Student: The target is an XRE-family HTH domain transcriptional regulator from Armatimonadia: MPRGDTRLRTESGQLNQIAERLRARRRVLKLTQEQLCGRLADVTSSRWIAARKEIVHLEAGTRIVSDLELLALAQALDCPPNWLLTGEEATPKTSA

The starting nanobody is: EVQLLESGGGLVQPGGSLRLSCAASGFYFEYSNMSWVRQAPGKGPEWVSGILVIFGETYYADSVKGRFTISRDNSKNTLYLQMNSLRAEDTAVYYCARVYNPQRLSTIIYRGQGTLVTVSS

Modelled complex:
């Protein structure tokens, strides 16, 4: 049996706290999950070639996000990592 | 408003050196991959160098490897290109760029107005 259930979880039981902001920001930028995977490959110089399924699980809060993955997601979504983590009310950079 | 302001270009003899600077504002510079791109007169743009935030890696086109060094100073929101052993074929307008992929032209998000480097006897 996996030991993932001993992991720290949000109040609602999620394995990450970025899920809702990740989805919302991706939709504001009008990116499909597949297109986000492409950006993740770009911003990591192909060190992270994510499957669309990984994005699905991240956005559902059923997958842990590492610090390196958080940095890559923030870059791909044109927002600061702290905004993804905490929802700090600072306005994300205006899209070009 | 995003601004990328290149400086440090000029006329230099072959074998000389220049240091280009790019002052960045209006975006989260410390979390952004950056590149230098150049465009010689009458030619298309050419990728020169890039810097990856994750892992701090730097990349160079074969034509400049060993002669050019990209660096950044996050405290000053500034990207640099140290150009040594300059050659006539390095003559171009040099652009600082915010990119997704620091090894590709096709992922440029923003680019500055450029600074002219002329290498001539």
């Amino acid at each position: 049996m996996p030991r993932g259930d001993t992991r720290l979880r949000t109040e609602s039981g999620q394995l990450n706290q970025i899920a809702e902001r990740l989805r919302a920001r991706r939709r504001v930028l009008k990116l499909t999950q597949e297109q986000l995977c492409g950006r993740l490959a770009d911003v990591t110089s192909s060190r992270w070639i994510a499957a669309r399924k990984e994005i699905v699980h991240l956005e559902a809060g059923t997958r842990i996000v590492s610090d390196l993955e958080l940095l890559a997601l923030a870059q791909a979504l044109d927002c600061p990592p702290n905004w993804l983590l905490t929802g700090e009310e600072a306005t994300p950079k205006t899209s070009a | 408003e995003v601004q990328l302001l290149e400086s440090g270009g000029g006329l230099v003899q072959p074998g000389g050196s220049l240091r280009l600077s790019c002052a960045a504002s209006g975006f989260y510079f410390e979390y952004s991959n950056m590149s230098w791109v150049r465009q010689a007169p009458g030619k298309g743009p050419e990728w020169v160098s890039g810097i990856l935030v994750i892992f701090g890696e730097t990349y160079y086109a074969d034509s400049v490897k060993g002669r050019f060094t990209i660096s950044r100073d996050n405290s000053k929101n500034t990207l640099y290109l140290q150009m040594n052993s300059l050659r006539a074929e390095d003559t171009a307008v040099y652009y600082c760029a915010r990119v997704y992929n620091p090894q590709r032209l096709s992922t440029i998000i923003y680019r500055g107005q450029g600074t002219l480097v002329t290498v001539s006897s």

How does it sit?

Tutor: In CDR1, Tyr28 and Tyr31 rest on target Pro80 and Pro81, while Asn33 hydrogen-bonds to Gln75 and the Val43 backbone. CDR2 covers target Thr44, Ser45, Arg47, Leu68 and Ala72, and CDR3 meets Arg39, Asp42, Val43 and Asp78. Numbering is sequential, not an antibody scheme. All structures and outcomes here are computed, with no experiment behind them.

Student: What does F55P/R98H/N101V do?

Tutor: It is expected to hurt badly. In the parent, Phe55 lies against target Arg47 and Leu68, Arg98 pairs with Asp78, and Asn101 hydrogen-bonds to Asp42. The variant cannot be placed reliably, and no single edit can be blamed.

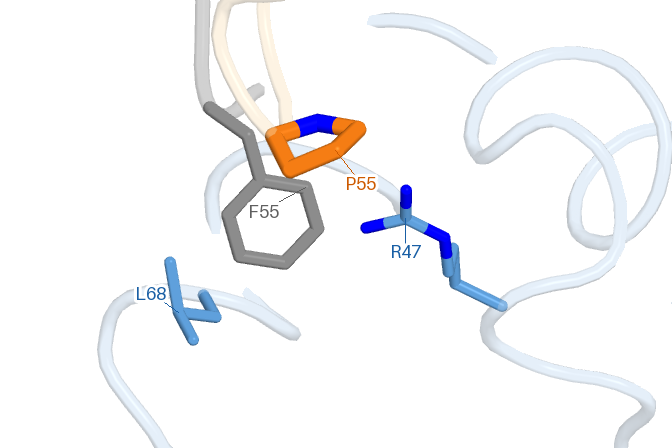
F55P overlaid on the parent's pose, with the old side chain gray, the new one orange, and target Arg47 and Leu68 blue. In every panel, a dashed line is a polar contact in that particular model; some don't hold up in repeat predictions, and the text doesn't count them.

Student: And Y100T/T107V, in CDR3?

Tutor: This pair is expected to hurt greatly. Tyr100 hydrogen-bonds to target Arg39 and Asp78 and covers Val43, a reach threonine probably cannot match. Position 107 had little contact to lose, but binder Asn101 also lets go of Asp42.

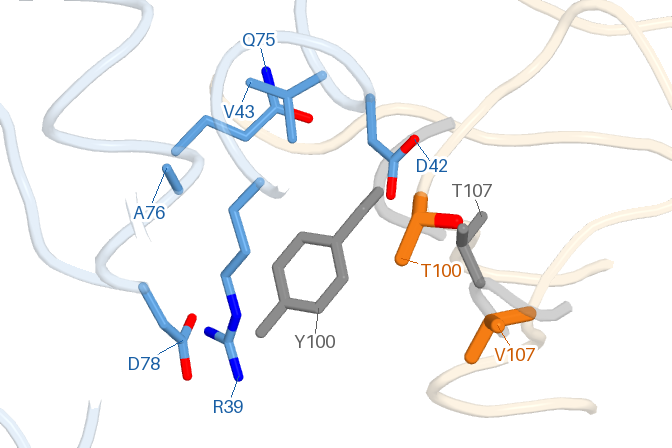
Y100T/T107V with target Arg39, Asp42, Val43 and Asp78.

Student: What about G26E/N33Y/Y110V?

Tutor: It is expected to hurt severely, and no dependable pose emerges. Of the replaced residues, only Asn33 really engages the target, so a bulky ring disrupting its hydrogen bonds is a plausible, unproven cause.

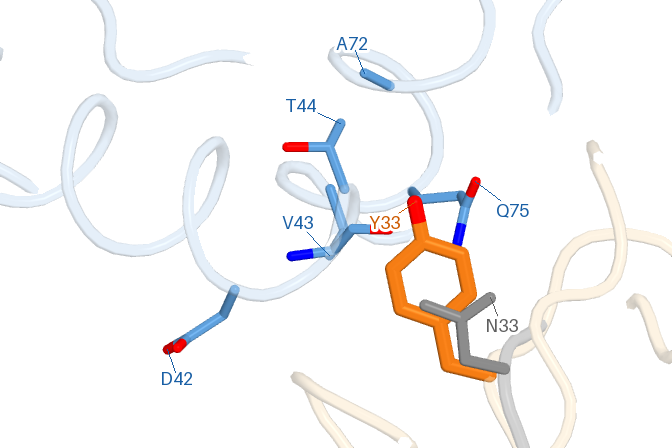
N33Y overlaid on the parent's pose, near target Val43 and Gln75.

Student: How does Y28F fare?

Tutor: It is expected to help. Phe28 keeps target Pro80 and adds Ala90, Thr91 and Pro92, though binder Leu52 leaves Ser45. Without its hydroxyl, the ring may settle better among these proline-rich loops. This variant becomes the parent.

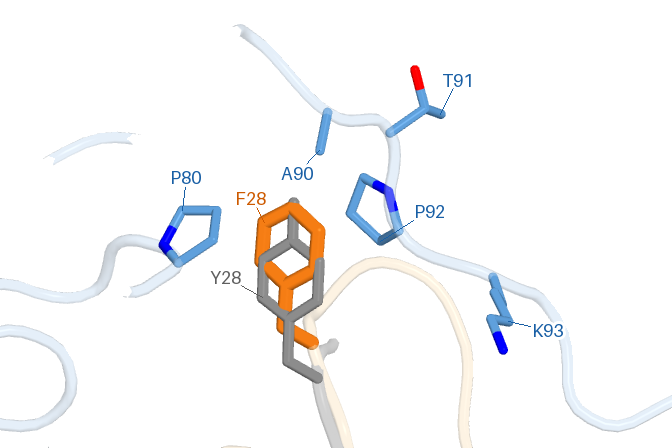
Y28F with target Pro80, Ala90, Thr91 and Pro92.

Student: What comes of F55Y/Y100P?

Tutor: Together they are expected to hurt a great deal. Tyr55 holds target Arg47 but loses Leu68. Pro100 gives up the bonds to Arg39 and Asp78 and only grazes Val43. Proline may also distort CDR3, since Asn101 loses its hydrogen bond to target Asp42.

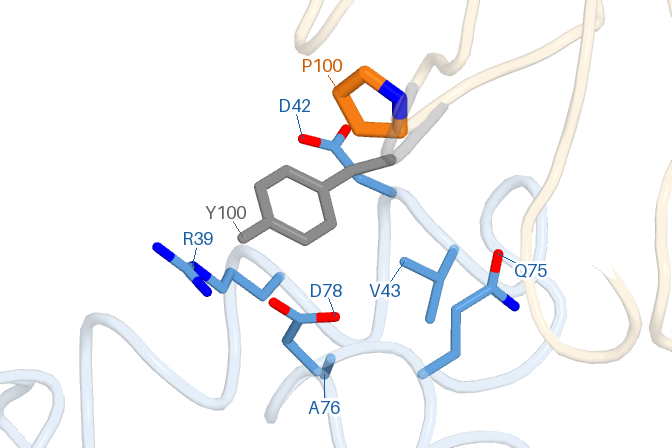
Y100P with target Arg39, Asp42, Val43 and Asp78.

Student: And Y100L/N101G?

Tutor: That is expected to hurt. Leu100 still leans on target Arg39 and Val43 but cannot make tyrosine's hydrogen bonds, and Gly101 lacks the amide that held Asp42. A new bond from binder Gln103 to Ser45 apparently does not compensate.

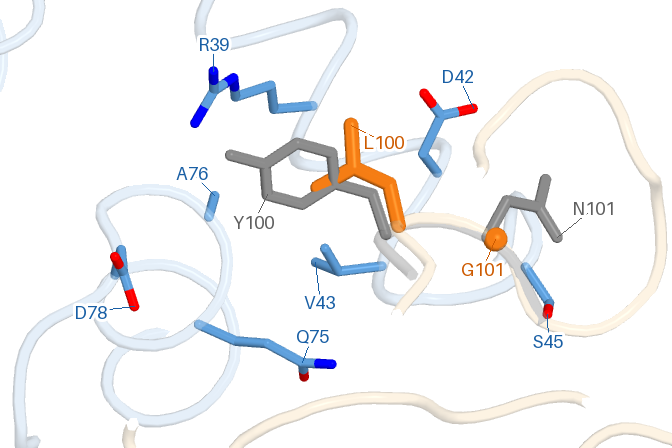
Y100L/N101G with target Arg39, Asp42, Val43 and Asp78.

Student: What about F55L alone?

Tutor: It is expected to make little difference. Leucine stays against target Arg47 and loses Leu68, suggesting that this CDR2 position needs no ring. The parent stays.

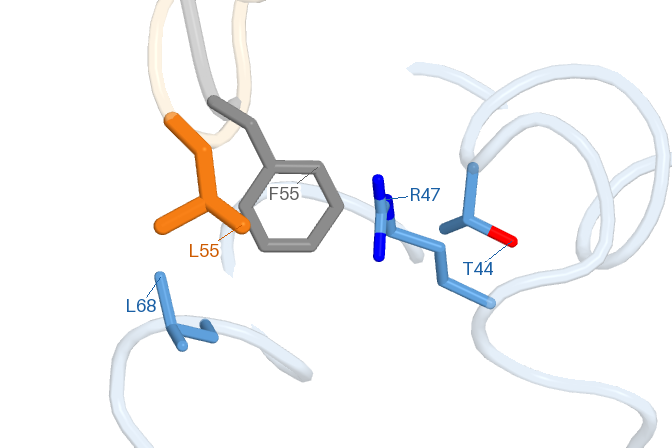
F55L with target Thr44, Arg47 and Leu68.

Student: And Y31P/F55I?

Tutor: This variant is expected to hurt badly. Pro31 gains a backbone bond to target Gln75 but abandons Pro80 and Pro81. Ile55 keeps Arg47 much as leucine did, so suspicion falls on position 31.

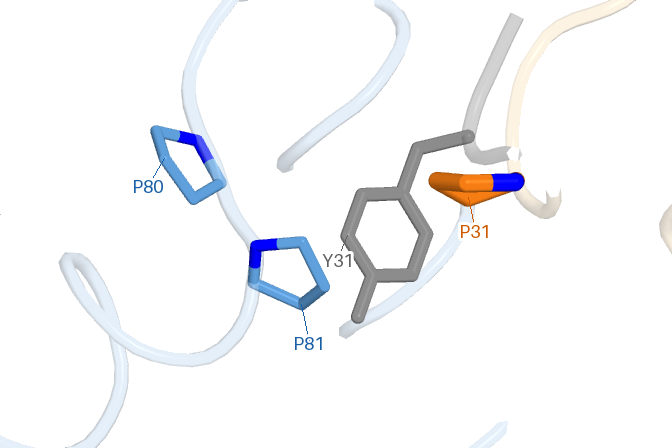
Y31P with target Pro80 and Pro81.

Student: How about Y31H/Y59A?

Tutor: Predicted binding is about level, so neither edit is kept. His31 retains target Pro81 and bonds to Gln75 through its backbone, so another flat ring may suffice here. Binder Tyr59 only brushed Ser45, leaving alanine little to lose.

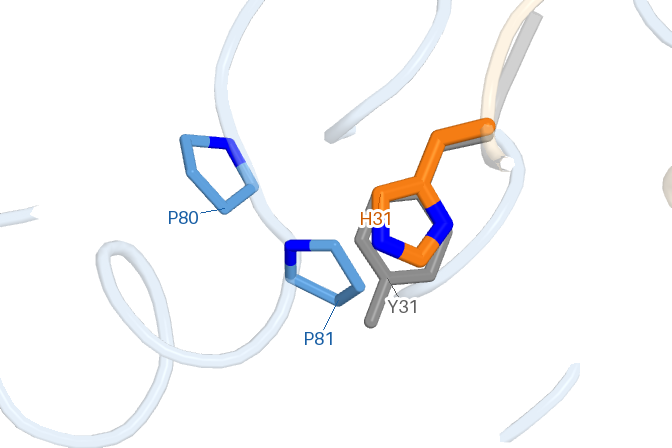
Y31H with target Pro80 and Pro81.

Student: What does R98Y do?

Tutor: It is expected to be neutral and is not carried forward. Tyrosine hardly reaches target Asp78, so the salt bridge arginine made there looks dispensable.

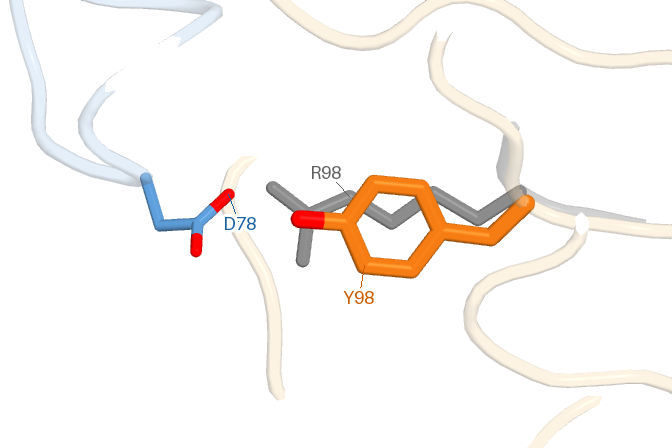
R98Y with target Asp78.

Student: And F55W?

Tutor: No real change is expected, and the parent stands. Tryptophan keeps target Arg47 and trades Leu68 for Thr44, so extra bulk seems to buy nothing.

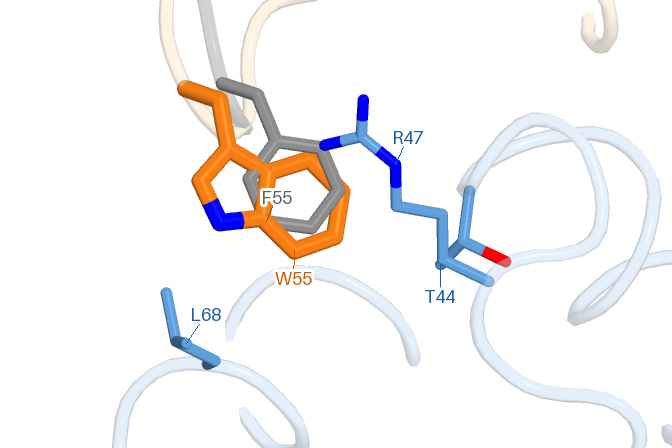
F55W with target Thr44, Arg47 and Leu68.

Student: What about S32Y/F55E/R104K?

Tutor: These edits are expected to help, and all enter the parent. Where Ser32 scarcely met target Gln75, Tyr32 lies against it and hydrogen-bonds to Asp78, while binder Tyr100 loses its own Asp78 bond. Lys104 forms a salt bridge with target Asp42, which arginine only skimmed. Glu55 gives up phenylalanine's packing and has no stable partner in this model. The credit cannot be divided.

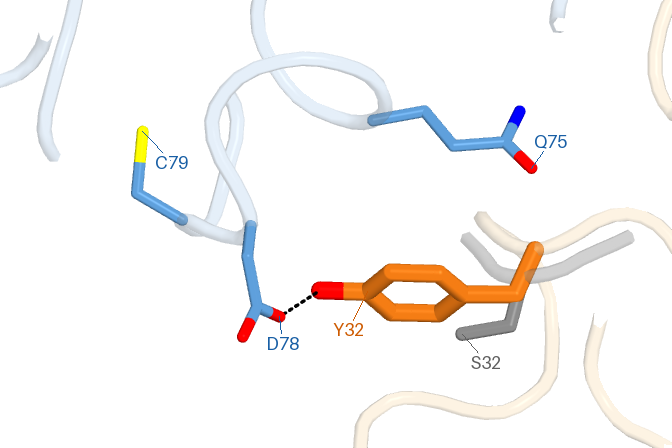
S32Y with target Gln75, Asp78 and Cys79.

Student: How does L52Y/V53Y/P102R fare?

Tutor: It is expected to hurt greatly. Tyr52 adds a bond to the target's Thr44 backbone, and Tyr53 spreads over Val43, Leu71 and Ala72, well beyond valine's reach. But binder Tyr32 loses its Asp78 bond, and Asn33 its side-chain bond to Gln75. Arg102, replacing a peripheral proline, bonds to target Ser45 but sits near the likewise positive Arg47. Crowding and repulsion may outweigh the added contact.

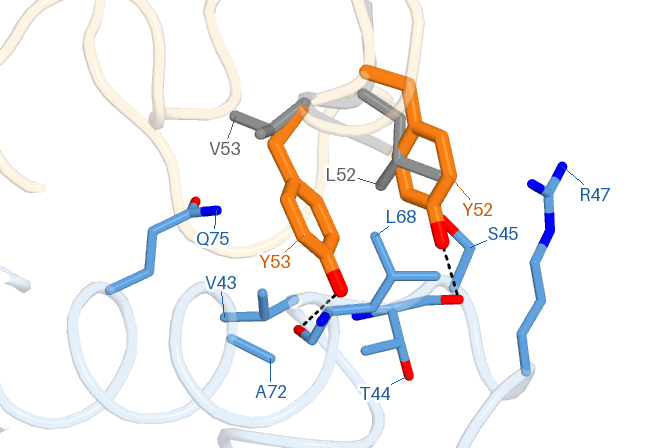
L52Y/V53Y with target Val43, Thr44, Arg47, Leu68 and Gln75.

Student: And G56E/Y100L?

Tutor: This pair is expected to help and joins the parent. The contacts do not explain why: Glu56, like glycine, has no lasting target contact, and Leu100 keeps Val43 while losing Arg39. Unlike the earlier leucine variant, this one has Asn101 and Tyr32, which may make Tyr100 easier to spare.

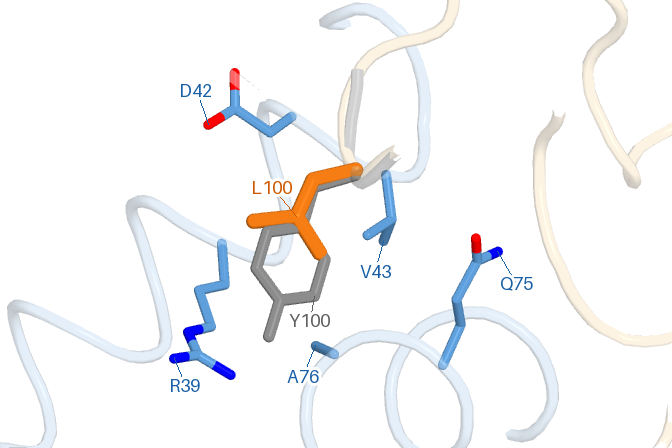
Y100L with target Arg39, Asp42 and Val43.

Student: What does Y31F/Y32L do?

Tutor: It is expected to hurt severely. Phe31 preserves tyrosine's contacts with target Leu71, Gln75 and Pro81, whereas Leu32 loses the Asp78 bond and most contact with Gln75. That points toward position 32, though binder Phe28 also slips off Thr91 and Pro92.

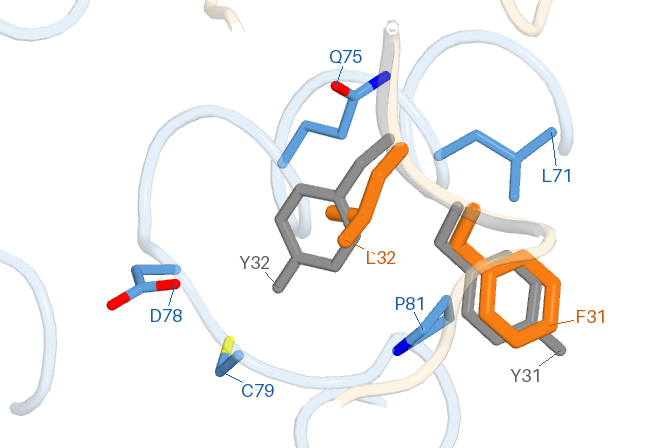
Y31F/Y32L with target Leu71, Gln75, Asp78 and Pro81.

Student: And Y32S/T107S?

Tutor: That is expected to hurt. Ser32 loses target Asp78 and barely reaches Gln75, and its neighbours Tyr31 and Asn33 lose their backbone bonds to Gln75. Since Thr107 only grazed target Asp42, the missing tyrosine is the likelier cause.

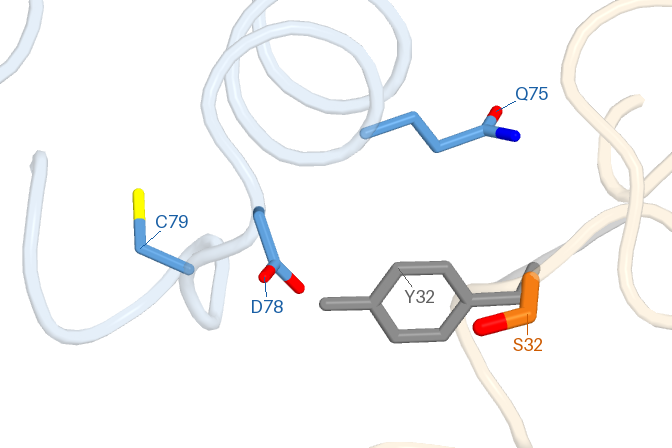
Y32S with target Gln75, Asp78 and Cys79.

Student: What about N33K?

Tutor: By itself, it is expected to hurt badly. Asn33 bonds to target Gln75 and the Val43 backbone, and with lysine no trustworthy pose appears. A short amide both donates and accepts hydrogen bonds, which a long, charged side chain probably cannot replace here.

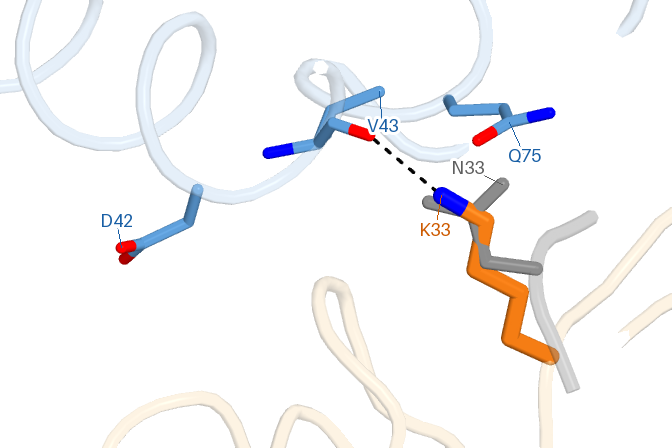
N33K overlaid on the parent's pose, near target Asp42, Val43 and Gln75.

Student: Which design is best overall?

Tutor: The one carrying Y28F/S32Y/F55E/G56E/Y100L/R104K, predicted to bind far better than the start, with a confidently modelled interface: EVQLLESGGGLVQPGGSLRLSCAASGFFFEYYNMSWVRQAPGKGPEWVSGILVIEEETYYADSVKGRFTISRDNSKNTLYLQMNSLRAEDTAVYYCARVLNPQKLSTIIYRGQGTLVTVSS

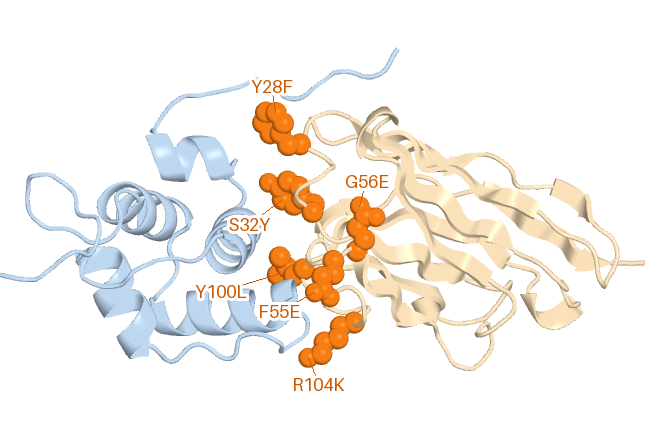
The final complex, with the target pale blue, the binder pale orange, and side chains that differ from the start as orange spheres.

Student: So what does this target want from a binder?

Tutor: The predictions favor an interface built on CDR1. That means a nonpolar ring at 28 against target Pro80 and Pro92, a flat ring at 31 on Pro81, tyrosine at 32 spanning Gln75 and Asp78, and asparagine at 33 linking Val43 and Gln75. Single edits support the choices at 28 and 33, while the others are inferred from combinations.

In CDR3, they favor leucine or tyrosine at 100 over target Val43, and probably Asn101 and Lys104 for the acidic Asp42. In CDR2, the final model pairs both Glu55 and Glu57 with target Arg47, although position 55 accepts several side chains, just as 98 accepts tyrosine.

They argue against long or bulky residues at 33, losing the tyrosine at 32, proline at 31 or 100, threonine at 100, and crowding 52 and 53 while bringing positive charge near target Arg47.